# Tuning a minibinder against a Nocardiopsis ATP-binding protein

The target was an ATP-binding protein from Nocardiopsis.

Target sequence: MSSAYFDGRPDQVSRIRDWSRSATGLDHDSADPVMLVVSELVTNAVRHSASGSRYGRVRVTVEVLPGQVVLVSVTDDGPRPGRTTSLPRLPVHADELREGGHGLRLVNELSERWWWTGGAGGPLTVWSLIDPQRDLHRV

Starting minibinder: SKLKEKLRRIFASFGGDPEDIIITIFRVIVRRFKDNPKIANELLDAMKEVFKELGFKDPDELYEAFEKVLKQ

Computed backbone of the complex, before any changes:
Amino acid sequence: MSSAYFDGRPDQVSRIRDWSRSATGLDHDSADPVMLVVSELVTNAVRHSASGSRYGRVRVTVEVLPGQVVLVSVTDDGPRPGRTTSLPRLPVHADELREGGHGLRLVNELSERWWWTGGAGGPLTVWSLIDPQRDLHRV
Amino acid sequence: SKLKEKLRRIFASFGGDPEDIIITIFRVIVRRFKDNPKIANELLDAMKEVFKELGFKDPDELYEAFEKVLKQ
Repeated sequence: MSSAYFDGRPDQVSRIRDWSRSATGLDHDSADPVMLVVSELVTNAVRHSASGSRYGRVRVTVEVLPGQVVLVSVTDDGPRPGRTTSLPRLPVHADELREGGHGLRLVNELSERWWWTGGAGGPLTVWSLIDPQRDLHRV
Repeated sequence: SKLKEKLRRIFASFGGDPEDIIITIFRVIVRRFKDNPKIANELLDAMKEVFKELGFKDPDELYEAFEKVLKQ
């Protein structure tokens, strides 16, 4: 398992993405869906939680499972003071897409499964299970 | 075994009732070994122990997922 903390700033997303590729140890094609999912989950954490506030951070984990299946997680700092947890969900309306909901649709398309744990006024962890080889056999 | 300990650590980090998620992870992993029954059975044995330790119900769904993967 690879784990790291990053400052919760938008300018860190490319660094986090590059780190996630290295953490998988996979070839560049297999690592691409992992990098995309991590990028979108980090962007959501920074946008919707205290991770994007001054001194906010995100924790990113990458676990390579048997068969080169990858499990990733992004943990935020919880809701900003006076706010409630913004739980992840797929956008279903056009106005939600304009509000930046595109990222979780990409996560849903690239993941075998995604889900969340925590919240309830504390840190939220969003998980994604990725099989980089699945697209070669589903076309 | 190292595989069992890795799976135990990962699944212990989940909150709530993750049974369906764990079955999904198992199905995705074992699918990669459908042509290697030795490894697939090692994965099944490890998952049975993890199910028991986490206090999940009867693992019929786990066994069914395993059979479907290997019957191809």

All structures and binding changes described here were computed, not measured in a lab.

## 1. F to P at position 14, T to A at position 24

The binder's F14, in helix 1, rested on target W115 and W127, while its T24, in helix 2, hydrogen-bonded to target R113. For binding to the target, the pair was predicted to be highly detrimental, and the starting design remained the incumbent.

No reliable pose emerged. Proline may have disrupted the helix, and alanine lacks threonine's hydroxyl, but their effects could not be separated.

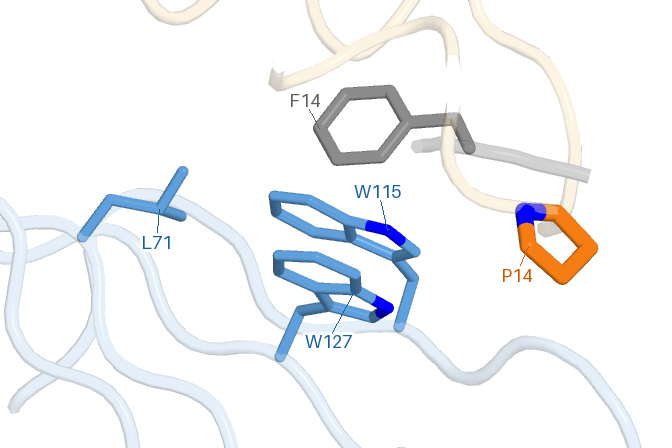
F to P at position 14, overlaid on the earlier pose near target L71, W115 and W127, with the old side chain gray, the new one orange and target residues blue. The close-ups each come from a single predicted structure, whose polar contacts are dashed; the text counts only contacts that most of the models share.

## 2. D to Q at position 17

The binder's loop residue D17 had no consistent contact with the target. The predicted binding verdict: improved, making this candidate the incumbent.

Q17 lay against target W115 and hydrogen-bonded to it. Binder I10, F14 and I21 gained contacts with target L65, L71 and R113 respectively, although the salt bridges to target E63 disappeared. A neutral side chain probably suited this aromatic patch better than a carboxylate, which is costly to pull out of water.

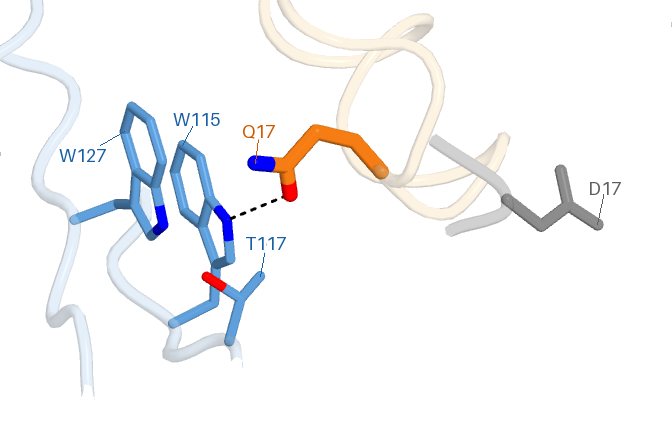
D to Q at position 17, with the old binder overlaid on the new pose, near target W115, T117 and W127.

## 3. D to S at position 20, I to Q at position 29

In binder helix 2, D20 formed a salt bridge with target R113, and I29 nestled against target L65 and P66. This candidate was predicted to be less able to bind, so the incumbent stayed.

S20 only grazed R113. Q29 hydrogen-bonded to the P66 backbone but let go of L65. Either the lost bridge or a polar group in a greasy spot could have been responsible.

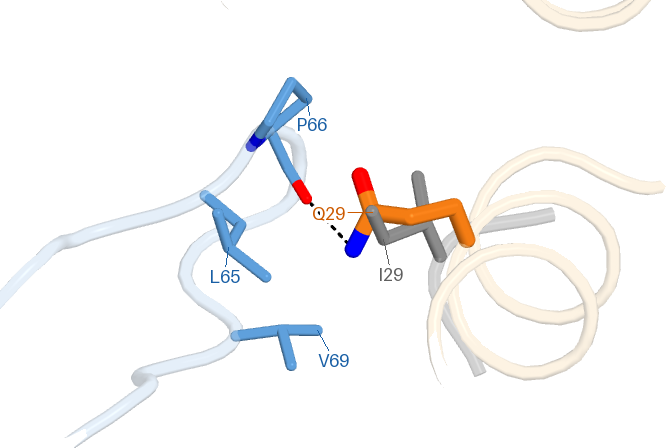
I to Q at position 29, beside target L65, P66 and V69.

## 4. Q to L at position 17

The incumbent's Q17 touched target W115 and made a hydrogen bond there. For predicted binding, leucine was about neutral, and glutamine was kept.

L17 leaned on target W127 instead, and binder R9 regained its salt bridge to target E63. The hydrogen bond thus seemed replaceable: an uncharged residue reaching either tryptophan may have been enough.

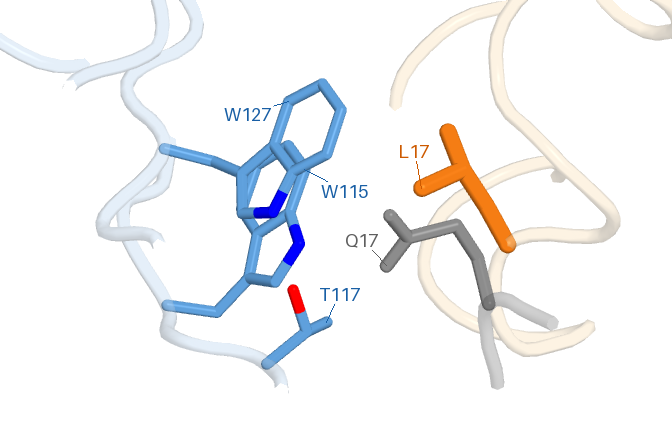
Q to L at position 17, near target W115, T117 and W127.

## 5. L to F at position 7, T to D at position 24

Binder L7, in helix 1, touched target P66, and binder T24 lay against target R113. The computed binding verdict: steady, with neither mutation adopted.

F7 kept the P66 contact, and D24 formed a salt bridge with R113. That charge pair may only have repaid the cost of shedding water, or the two mutations may have offset each other.

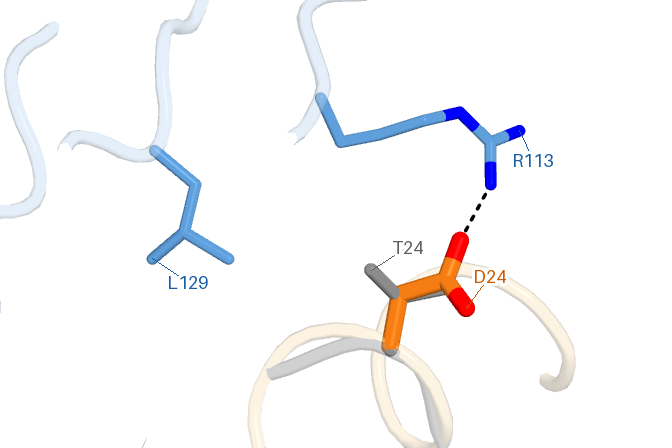
T to D at position 24, beside target R113 and L129.

## 6. I to L at position 25

I25, in binder helix 2, sat against target L129. The leucine variant was predicted to bind less well and was dropped.

L25 still reached L129, but binder F14 lost target L71, and binder Q17 lost its hydrogen bond to target W115, while helix 1 regained contacts with target E63. Changing the side chain's branching seems to have altered how the whole binder was seated.

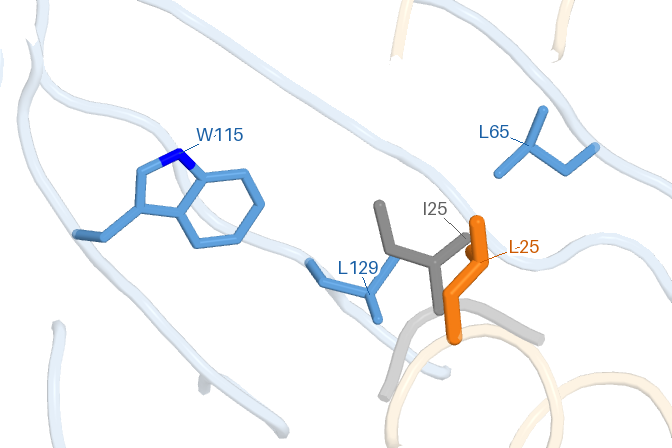
I to L at position 25, among target L65, W115 and L129.

## 7. I to L at position 10, F to L at position 33

Binder I10, in helix 1, contacted target L65, while F33, in helix 2, covered target P66 and G67. For modelled binding, the pair was roughly neutral, leaving the incumbent in place.

L10 touched target E63 as well as L65, and L33 kept both of phenylalanine's partners. Leucine apparently offered enough nonpolar surface at both sites.

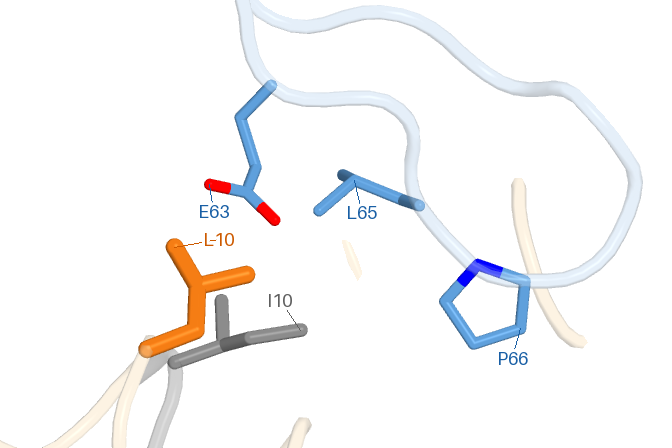
I to L at position 10, near target E63, L65 and P66.

## 8. Q to F at position 17, V to M at position 28

Binder Q17 hydrogen-bonded to target W115, and V28, in binder helix 2, fitted among target V69, E112 and L129. The predicted binding verdict: worsened, so both mutations were discarded.

F17 spread across target L71, W115 and W127, and M28 additionally reached target D131. However, binder R31 lost its salt bridges to E112 and D131. The longer methionine may have displaced it, though F17 could also have contributed to the decline.

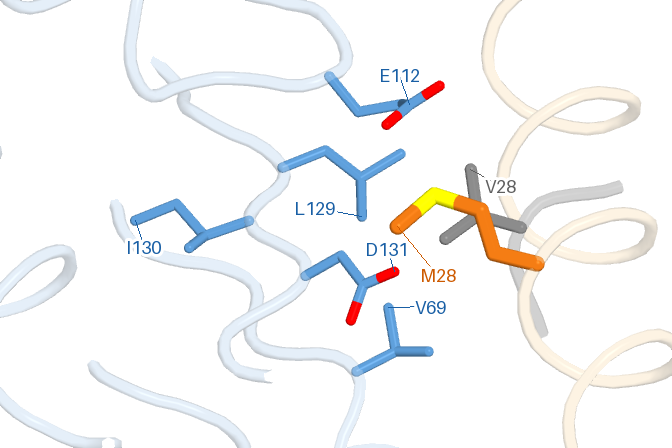
V to M at position 28, among target V69, E112, L129, I130 and D131.

## 9. V to K at position 28

This candidate changed only binder V28, the neighbor of target V69, L129 and acidic E112. Lysine was expected to leave the binder less able to bind, and valine stayed.

K28 made salt bridges to target E112 and D131, but binder R31 lost those same bridges, and position 28 no longer touched L129. The lysine apparently took over existing partners while giving up hydrophobic contact.

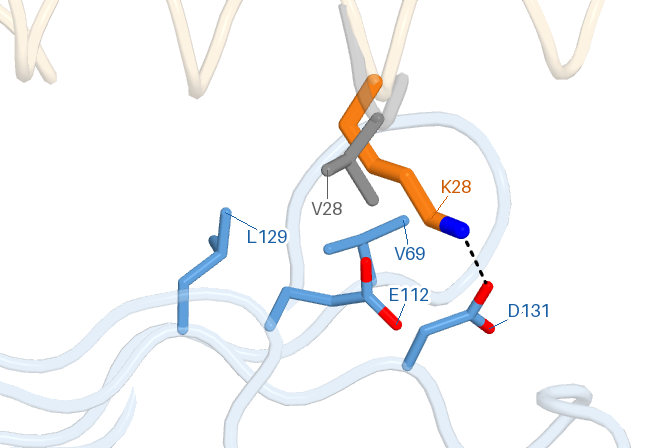
V to K at position 28, among target V69, E112, L129 and D131.

## 10. L to V at position 3, V to Y at position 28

Binder L3, in helix 1, touched target P66, while binder V28 met target V69, E112 and L129. For predicted binding, the pair was severely detrimental and was rejected.

V3 had no lasting target contact. Y28 hydrogen-bonded to E112 but lost V69, and binder R31 again lost both bridges. Every larger residue tried at 28 had that effect, which suggested crowding, although the share due to V3 was unknown.

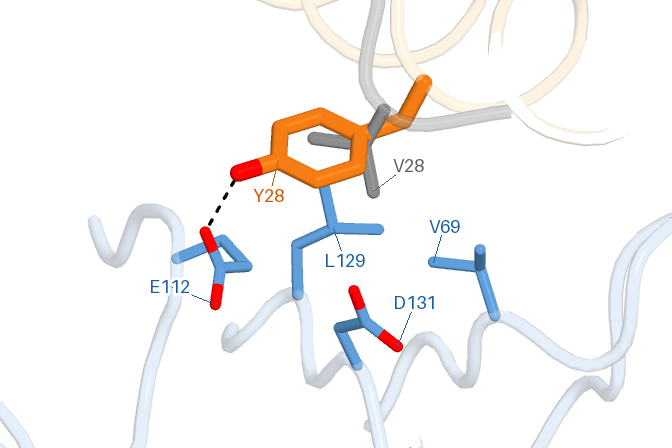
V to Y at position 28, among target V69, E112, L129 and D131.

## 11. I to G at position 10, F to I at position 14

On binder helix 1, I10 touched target L65, and F14 touched target L71 and W127. The modelled binding verdict: steady, and the incumbent held.

G10 only brushed target E63 and L65, while I14 kept L71 alone. Binder I29 picked up target V69. Large side chains at 10 and 14 seemed dispensable, perhaps because helix 2 carried more of the interface.

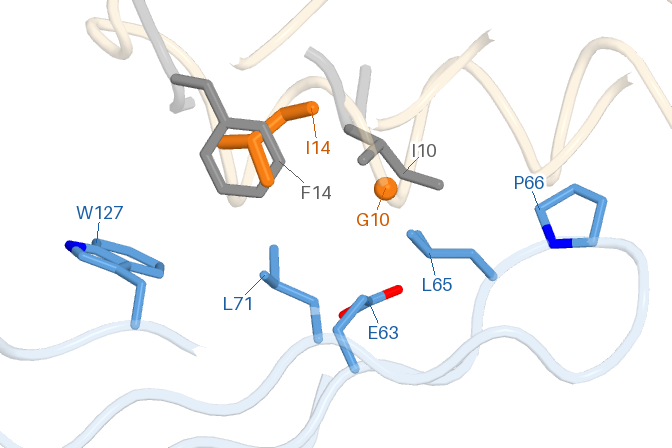
I to G at position 10 and F to I at position 14, near target E63, L65, P66, L71 and W127.

## 12. I to R at position 21

I21, in binder helix 2, lay against target R113 and W115. The arginine variant was predicted to bind about as well and was not taken up.

R21 kept both contacts despite bringing a positive charge near R113. Its long aliphatic stem may have stood in for isoleucine, with water softening the repulsion.

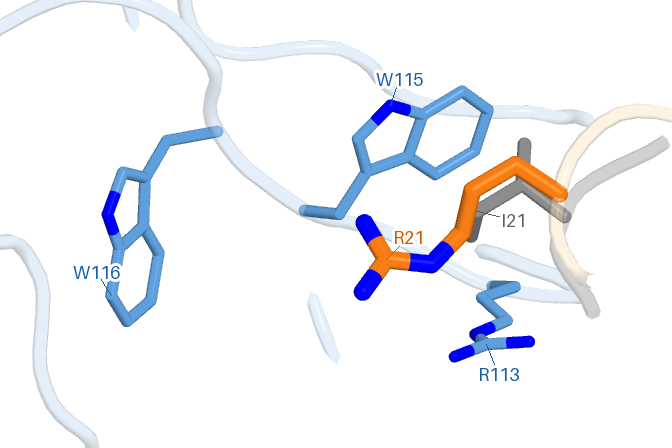
I to R at position 21, beside target R113, W115 and W116.

## 13. L to F at position 7, D to S at position 20

Binder L7 rested on target P66, and binder D20 paired with target R113. For binding, the combination was predicted to be highly beneficial. It became the incumbent, with Q17 carried along.

F7 sat against P66, and S20 gave up the salt bridge. Binder F14 gained target L65 as binder I10 lost it, binder I29 gained target V69, and binder L3 left P66. Aromatic rings stack well on proline, which may have helped reseat the helices. Still, neither mutation was tested alone, and each had appeared in another pair without a gain, so the credit belonged to the combination.

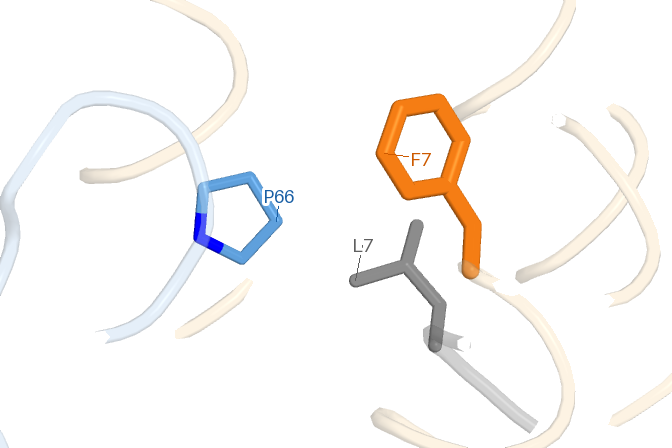
L to F at position 7, beside target P66.

## 14. F to R at position 7

The incumbent's F7 lay against target P66. The computed binding verdict for arginine: sharply worsened, so phenylalanine stayed.

R7 found no stable partner on the target, the binder shifted, and its V28 lost target D131. Since leucine and phenylalanine had both reached P66, a hydrophobic residue here probably helped hold the pose.

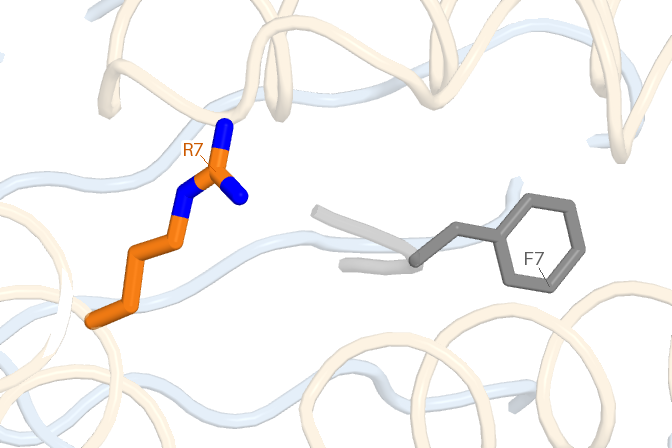
F to R at position 7, with the old binder overlaid on the new pose and no target residue close enough to draw.

## 15. I to F at position 29

Binder I29 was tucked against target L65, P66 and V69. The phenylalanine variant was predicted to be far less able to bind and was set aside.

F29 touched the same residues, while binder F14 lost L65. Those contacts hardly explained so large a drop, though the ring may have been too bulky for the site.

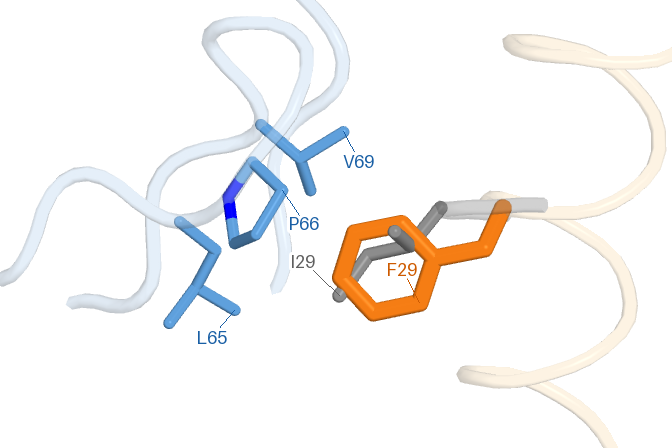
I to F at position 29, beside target L65, P66 and V69.

## 16. K to R at position 6

In the incumbent, K6 of helix 1 had no persistent target contact. For predicted binding, the mutation was about neutral, and lysine remained.

R6 made no lasting contact either, consistent with a charge-preserving swap at a position that was contributing little.

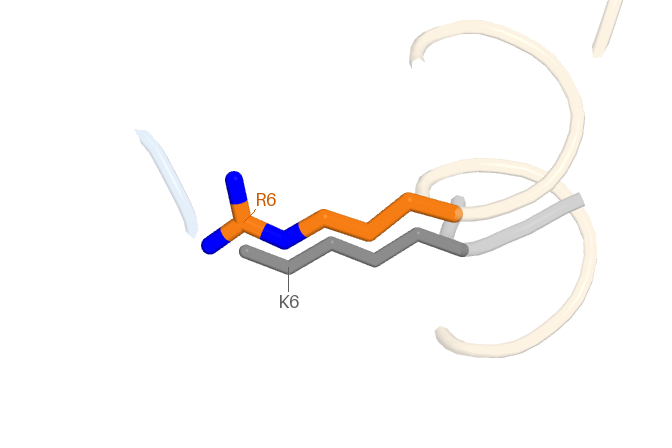
K to R at position 6, with no target residue close enough to draw.

## 17. T to D at position 24, I to Q at position 29

Binder T24 hydrogen-bonded to target R113, while binder I29 covered target L65, P66 and V69. The predicted binding verdict: greatly worsened, and neither mutation was kept.

D24 formed a salt bridge with R113. Q29 hydrogen-bonded to the P66 backbone but lost isoleucine's nonpolar contacts. Because D24 had been tolerated in candidate 5, glutamine was the likelier cause.

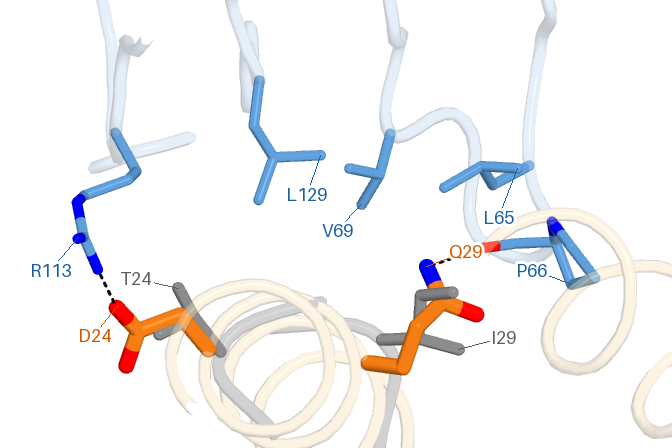
I to Q at position 29 and T to D at position 24, near target L65, P66, V69, R113 and L129.

## 18. I to Q at position 29

Here binder I29, the partner of target L65, P66 and V69, was mutated alone. Glutamine was expected to leave the binder much less able to bind, and the incumbent stood.

Q29 again traded nonpolar contact for a hydrogen bond to the P66 backbone. This mutation was enough for a large loss by itself, probably because that bond could not compensate for poorly covering a hydrophobic patch.

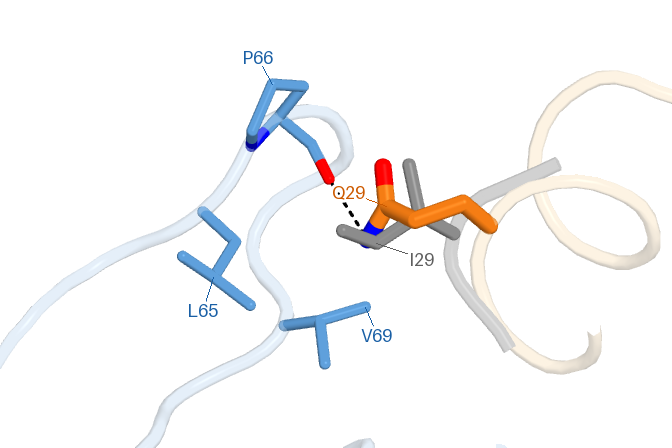
I to Q at position 29 alone, beside target L65, P66 and V69.

## What this target wants from a binder

The best design was candidate 13, carrying L to F at position 7, D to Q at position 17 and D to S at position 20. Its interface was modelled with confidence, and its predicted binding was far better than the starting design's.

Final sequence: SKLKEKFRRIFASFGGQPESIIITIFRVIVRRFKDNPKIANELLDAMKEVFKELGFKDPDELYEAFEKVLKQ

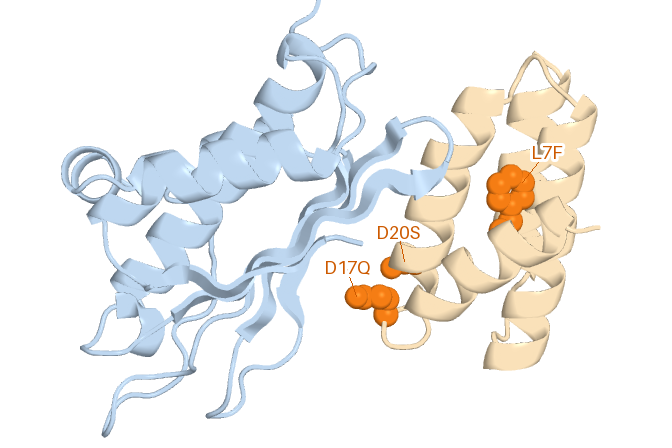
The final complex, with the target pale blue, the binder pale orange and side chains that differ from the start as orange spheres.

The predictions favored a close hydrophobic fit over target L65, P66, V69 and L129. On the binder, that meant isoleucine at 25 and 29, compact valine at 28, and a hydrophobic residue at 7, best seen as phenylalanine together with serine at 20. They also favored an uncharged residue such as glutamine or leucine at binder position 17, near the target's tryptophans, and leaving binder R31 free to pair with target E112 and D131. Binder positions 6, 10, 21 and 33 were more forgiving, and 14 accepted isoleucine alongside glycine at 10.

The computed outcomes argued against arginine at binder position 7, leucine at 25, larger residues at 28, glutamine or phenylalanine at 29, and proline at 14 combined with alanine at 24. At positions 28 and 29, they consistently preferred snug nonpolar contact to a new hydrogen bond or salt bridge.